The starting design is a nanobody (VHH) modelled against a response regulator transcription factor from Actinomycetes, possibly just one domain of it.

Target: PGAALTARELEVLALVAEGRTNDEIAHELFLSRATVKTHLVHVYDKLGAPSRTAAVAEARRRGLLRG

Starting nanobody: QVQLQESGGGLVQAGGSLTLSCAVSGLTVSTYPVGWFRQAPGKEREFVAAILGILGLTYYTDSVKGRFTISRDNAKNTVFLQMNSLKPEDTAVYYCAAIRDDVFSDFRGEDSYDYWGQGTQVTVSS

Predicted starting complex, target first:
Amino acid sequence: PGAALTARELEVLALVAEGRTNDEIAHELFLSRATVKTHLVHVYDKLGAPSRTAAVAEARRRGLLRG
Amino acid sequence: QVQLQESGGGLVQAGGSLTLSCAVSGLTVSTYPVGWFRQAPGKEREFVAAILGILGLTYYTDSVKGRFTISRDNAKNTVFLQMNSLKPEDTAVYYCAAIRDDVFSDFRGEDSYDYWGQGTQVTVSS
């Protein structure tokens, strides 16, 4: 599989960048908290990021987030 | 069978506005990425805008930010591109396109898109 994020992963990442908690993300996207955590693991891996803050910074550098 | 049909193109004076529509069948616009590309004479086709996901995340190429707005009507399964403050440099054939799979390498790259409309001409006169 490629290194690019899926549409779901981009949605999770966008809400992370807005400061939402995993529970809030799960509610907004109609996912379980466990599923959100799984998506975040994949996002961090694909971005090569060790943390939430680093993931957001890298995503902005790649143009994956608005603003 | 996935089909995309653009409409709304035409001739407009610089500074004017147009709205393009992309009617989609065989694929749900609320789930799959849908994008707009354009190709000016003698140039390669370039990314303009995309809308994707349940959240309706929107992305724009820098030259159209603040002037173009992508949107969709999920009930009509239609994606729109509102183009304001048009410039002669916006003259091109505009294509809508969709990505069939949830996994893609880059929504800004034309090679990620599996289905394409036939295009609609936009001409902006000075």

Numbering runs sequentially along each chain, not by an antibody scheme. All structures and changes in binding here are computed, and none has been checked by measurement.

The nanobody sits on the target through CDR2 and CDR3. In CDR2, Leu52, Leu55 and Leu57 cover a helical patch of the target that includes Ala7, Leu10, Ala14, Leu15 and Leu29. Binder Ile54 and Leu55 make backbone hydrogen bonds to target Glu11, while Tyr59 rests on target Leu64 and bonds to its backbone. CDR3's Val103, Phe104 and Phe107 lie against target Thr6, Ala7 and Leu10. Each mutant is made from the running best and compared with it.

Phe104→Asn + Ser105→Ala is favored by the calculation and becomes the running best. Phe104 lay on target Thr6 and Ala7, whereas Asn104 only grazes Thr6 and Lys46. Ala105 brushes target Leu5 and Thr6 instead of Ala4. Elsewhere, binder Ile54 gains contact with target Leu29, and binder Asp106 with Ala4. Smaller side chains may let the loops settle closer, though neither mutation is tested alone.

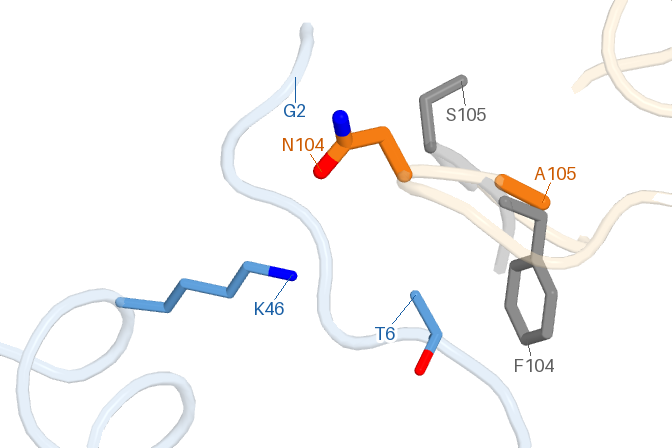
Phe104→Asn + Ser105→Ala near target Thr6 and Lys46, with old side chains gray, new ones orange and target residues blue. Dashes in these pictures mark polar contacts in a single prediction; the discussion ignores those that don't recur across predictions.

Asp101→Val + Val103→Tyr + Gly109→Ile is expected to hurt badly. Of these CDR3 positions, only 103 touched the target, lightly at Thr6. The mutant has no reliable pose, so contacts cannot identify the cause.

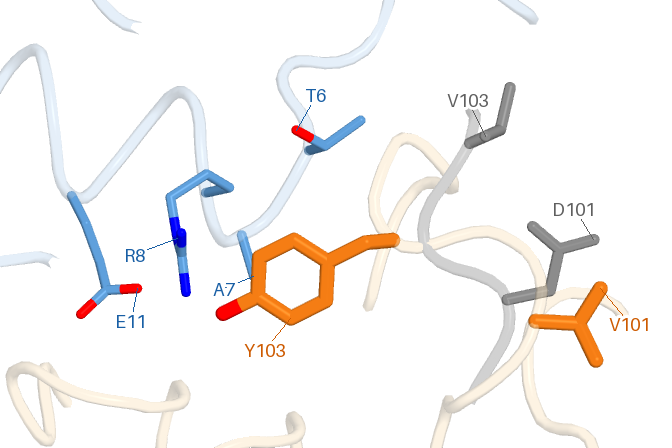
Overlay of Asp101→Val and Val103→Tyr beside target Thr6, Ala7, Arg8 and Glu11.

Pro33→Ala + Val34→Ile + Asp101→Val is expected to enhance affinity greatly, and all three are kept. Asp101 had no steady contact, but Val101 lies against target Ala7 and Arg8 and forms backbone-to-backbone hydrogen bonds with them. Binder Asn104 now rests on Thr6 and hydrogen-bonds to Lys46. In CDR1, position 33 still just grazes Ala7 and 34 makes no contact. Valine plausibly helps because it is easier to bury than a charged aspartate, but the previous mutant also carried it, so its surroundings appear to matter.

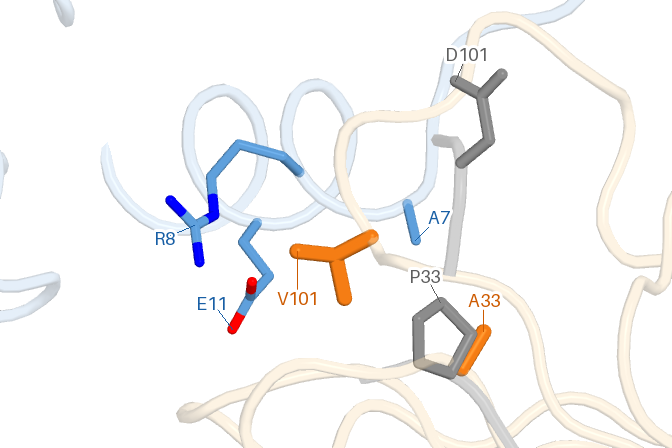
Overlay of Asp101→Val and Pro33→Ala by target Ala7, Arg8 and Glu11.

With Thr31→Arg + Val103→Tyr + Ser112→Asn, affinity is expected to drop, and the running best stays. Positions 31 and 112 make no steady contact, and tyrosine skims target Thr6 just as valine did. The contacts do not explain the loss.

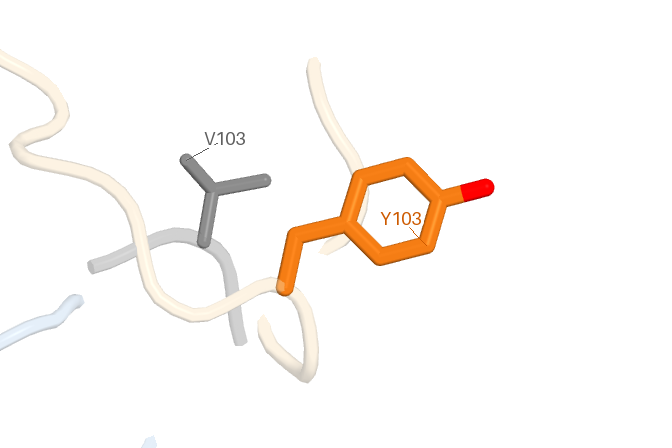
Val103→Tyr, with no target residue near enough to draw.

The calculation strongly disfavors Leu52→Phe + Tyr59→Met. Phe52 keeps target Ala7 and also reaches Leu10, but binder Leu57 loses Leu10 and Asn104 loses its packing on Thr6. Met59 still touches target Leu64, yet gives up Leu10 and has no hydroxyl for the bond to Leu64's backbone. That missing bond, crowding by the new ring, or both could be responsible.

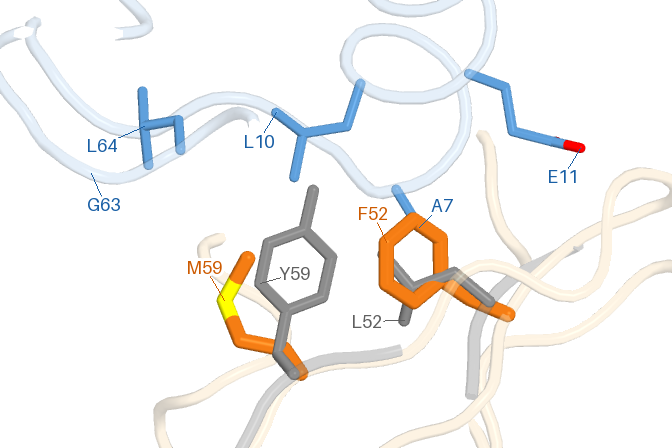
Leu52→Phe + Tyr59→Met among target Ala7, Leu10, Glu11 and Leu64.

Ile99→Val + Val103→Tyr + Glu110→Ser is expected to make little difference and is not kept. Positions 99 and 110 stay out of contact, and the larger ring at 103 gains nothing on target Thr6.

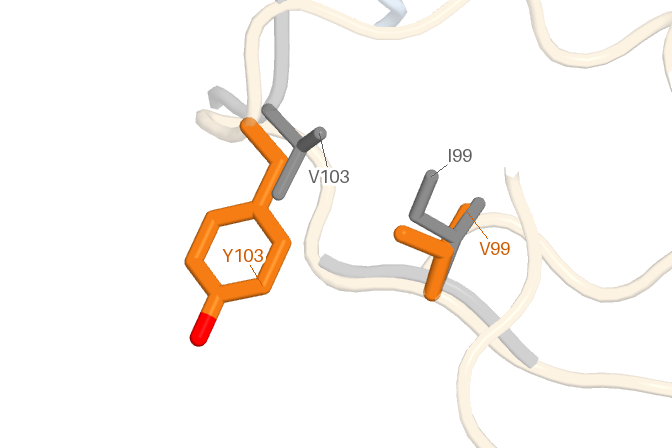
Ile99→Val and Val103→Tyr, with no target residue close enough to show.

Leu52→Tyr + Asn104→Asp + Asp106→Leu is expected to reduce affinity sharply. The original residues covered target Ala7, Thr6 and Ala4 respectively, with Asn104 also bonding to Lys46. No dependable pose emerges. An aromatic ring at 52 again accompanies a loss, hinting that space there is limited.

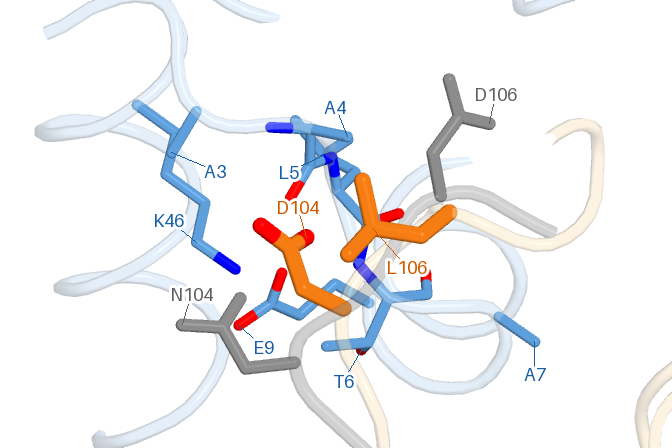
Overlay of Asn104→Asp and Asp106→Leu near target Ala4, Thr6 and Lys46.

For Val103→Tyr + Asp111→Lys, the calculation is essentially indifferent, so nothing is carried forward. The charge reversal is away from the target, and Tyr103 again only brushes Thr6. Since tyrosine seems tolerated here, suspicion for the earlier collapse shifts toward Gly109→Ile, which could restrict CDR3's backbone.

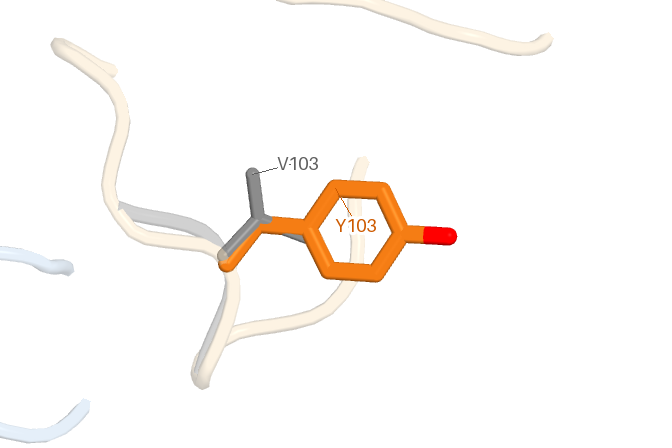
Val103→Tyr, shown with no target residue in range.

Leu52→Asp + Leu55→Tyr + Leu57→Gly is heavily disfavored by the calculation. These leucines covered target Ala7, Leu10, Glu11, Ala14, Leu15 and Leu29, and the mutant cannot be placed with confidence. A charge, a bulky ring and a missing side chain probably make a poor match for this largely nonpolar surface.

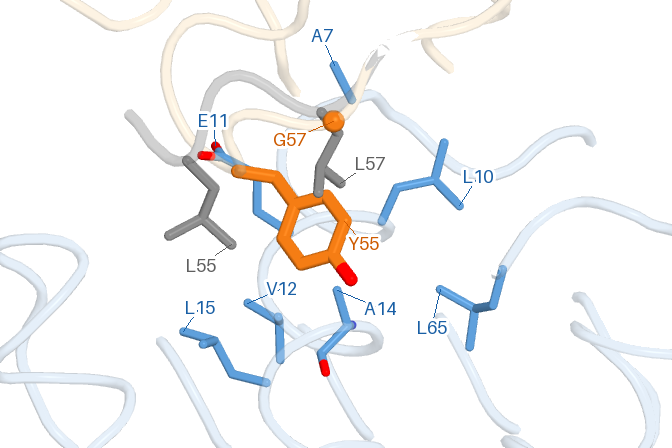
Overlay of Leu55→Tyr and Leu57→Gly against target Leu10, Glu11, Ala14 and Leu15.

A large drop in affinity is expected from Gly53→Arg + Tyr59→Ile + Asn104→Ser. Gly53 sat just beside target Glu11, while Tyr59 and Asn104 bonded to Leu64 and Lys46. The pose becomes uncertain. Arginine might look like a partner for Glu11, but it may not fit, and isoleucine cannot replace tyrosine's hydrogen bond.

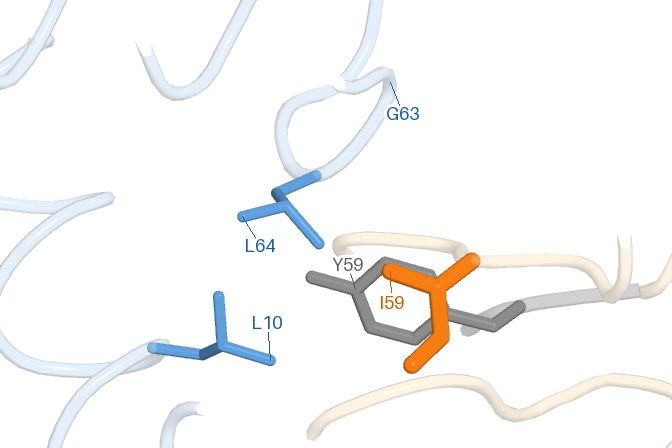
Tyr59→Ile next to target Leu10, Gly63 and Leu64.

Leu52→Val + Leu55→Val + Phe107→Lys is expected to hurt severely, and yields no convincing pose. The shorter valines may fall short of target Ala7, Leu15 and Leu29, while lysine brings a charge to where Phe107 covered target Leu10.

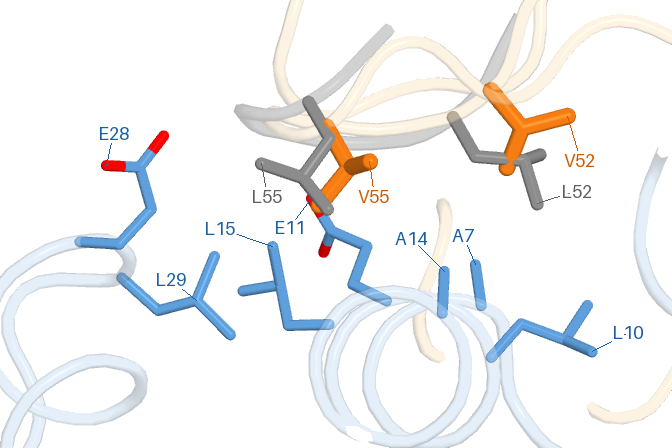
Leu52→Val and Leu55→Val facing target Ala7, Glu11, Leu15 and Leu29.

Leu55→Gly + Tyr59→Trp + Phe107→Tyr is also strongly disfavored by the calculation. Without a trustworthy pose, the reasons are guesses. Glycine removes the side chain that lay on target Leu15 and Leu29, and the other two mutations enlarge rings that both met target Leu10.

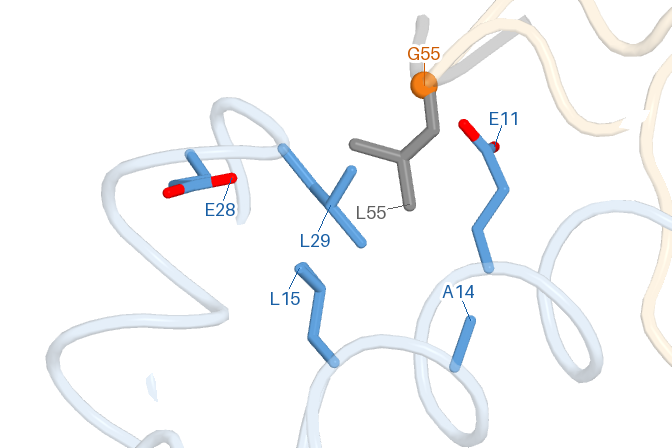
Overlay of Leu55→Gly by target Glu11, Leu15 and Leu29.

Val101→Ser + Asp102→Tyr + Ala105→Trp is expected to lower affinity a great deal, with no firm pose predicted. Serine could in principle keep Val101's backbone bonds, but offers less nonpolar surface to target Ala7 and Arg8. Positions 102 and 105 only skimmed Arg8 and the Leu5–Thr6 loop, and may lack room for large rings.

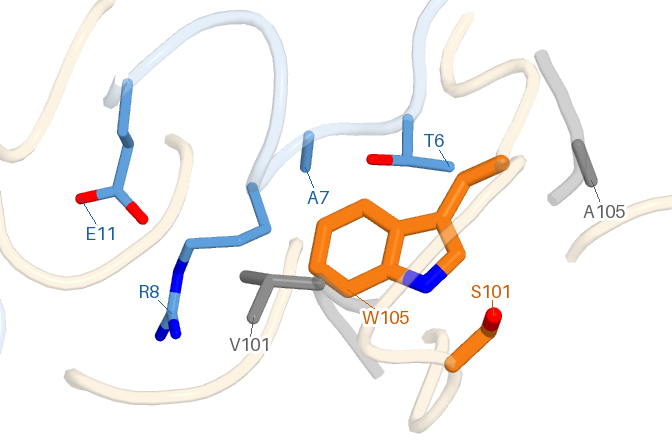
Overlay of Val101→Ser and Ala105→Trp near target Thr6, Ala7 and Arg8.

The calculation comes out far against Gly53→Leu + Ile54→Lys. Ile54 lay on target Leu29 and Phe30 and made a backbone bond to Glu11, and the mutant has no well-defined placement. Lysine probably suits those greasy neighbors poorly, and any side chain at 53 may distort the turn presented to Glu11.

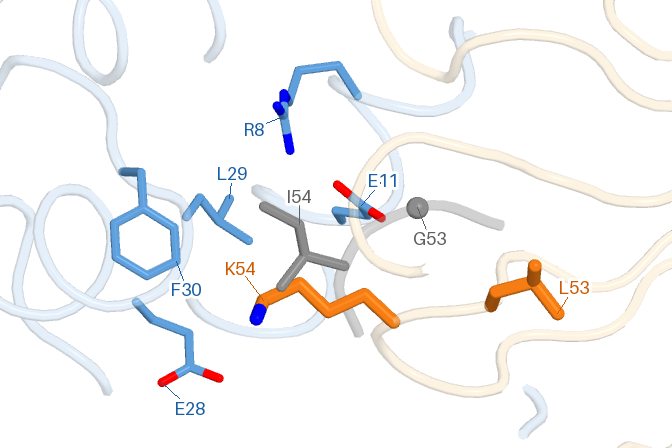
Gly53→Leu + Ile54→Lys beside target Glu11, Leu29 and Phe30.

Leu57→Ile + Tyr59→Asp + Arg108→Ile is expected to hurt substantially. Ile57 keeps target Leu10 and Glu11 but loses Ala14. Asp59 gives up Leu10, Leu64 and the hydrogen bond, and merely grazes target Pro1, as does Ile108, whose arginine had brushed Leu64. The loss of tyrosine's contacts is the most visible suspect.

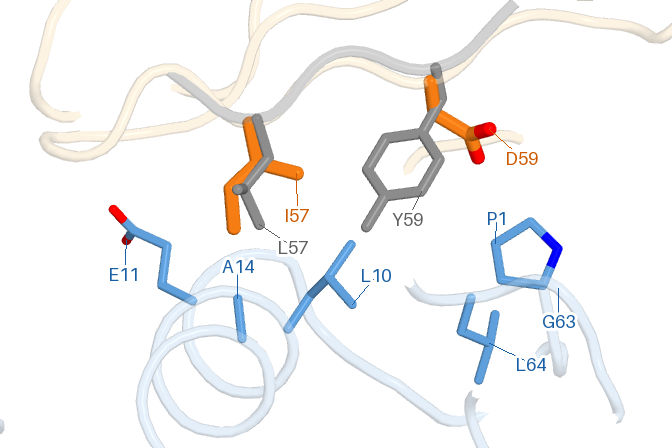
Leu57→Ile and Tyr59→Asp with target Pro1, Leu10, Ala14 and Leu64.

Val29→Ile + Thr31→Arg + Glu110→Ser is expected to help and becomes the running best. None of these positions makes steady contact before or after, so any effect is presumably indirect, perhaps through loop shape or overall charge. Arg31 and Ser110 each appeared earlier in mutants that were not favored, so neither is clearly helpful alone.

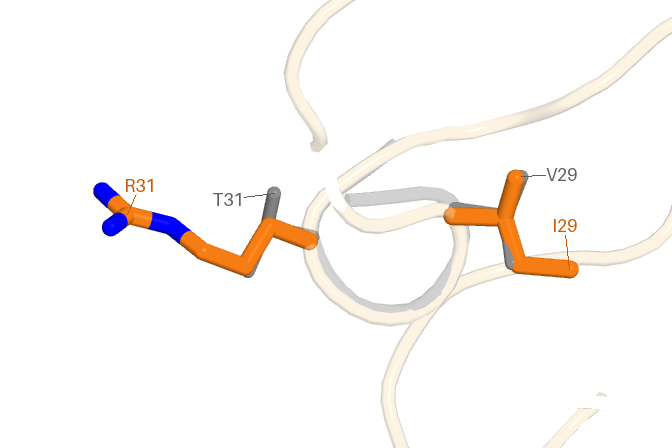
Val29→Ile and Thr31→Arg, with no target residue near enough to appear.

Asn104→Asp + Phe107→Pro is disfavored by the calculation and is dropped. Asp104 stays on target Thr6 and turns the Lys46 hydrogen bond into a salt bridge. Pro107 keeps Leu10 and adds Thr6 and Ala7. These apparent gains do not explain the outcome, though burying a charge or straining the loop with proline could outweigh them.

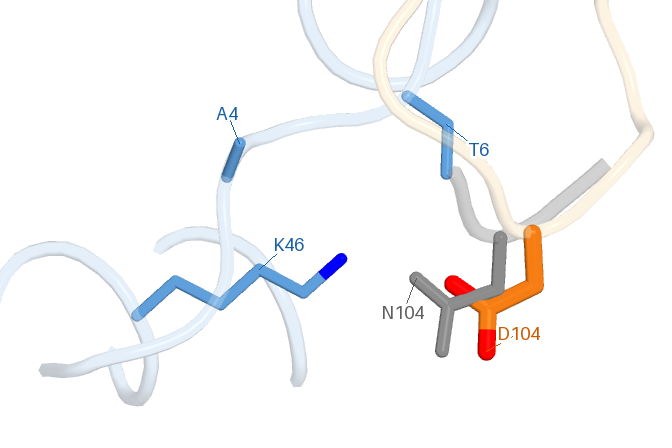
Asn104→Asp near target Ala4, Thr6 and Lys46.

The best design overall carries Val29→Ile + Thr31→Arg + Pro33→Ala + Val34→Ile + Asp101→Val + Phe104→Asn + Ser105→Ala + Glu110→Ser. It has a confidently modelled interface and is expected to bind far better than the start.

Final nanobody: QVQLQESGGGLVQAGGSLTLSCAVSGLTISRYAIGWFRQAPGKEREFVAAILGILGLTYYTDSVKGRFTISRDNAKNTVFLQMNSLKPEDTAVYYCAAIRVDVNADFRGSDSYDYWGQGTQVTVSS

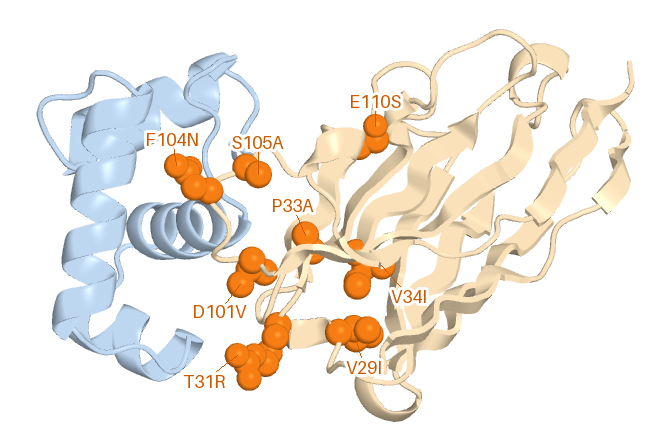
The final complex, with the target pale blue, the binder pale orange and side chains that differ from the start as orange spheres.

Against this target, the predictions favor an intact, mostly aliphatic CDR2: Leu52 on target Ala7, Ile54 on Leu29 and Phe30, Leu55 on Leu15 and Leu29, and Leu57 on Leu10 and Ala14. They also favor Gly53 beside the backbone bonds to target Glu11, and Tyr59, whose ring and hydroxyl both engage target Leu64. In CDR3, the preferred set is a compact nonpolar Val101 at target Ala7 and Arg8, a neutral polar Asn104 at Thr6 and Lys46, a small Ala105, Asp106 by Ala4, and Phe107 on Leu10.

Mutants that add charge to the nonpolar patch, resize its leucines, fill position 53 or replace Tyr59 or Phe107 are all disfavored, while extra bulk at 103 brings no predicted gain. Because every mutant combines mutations, these preferences are firmer for groups of residues than for any single one.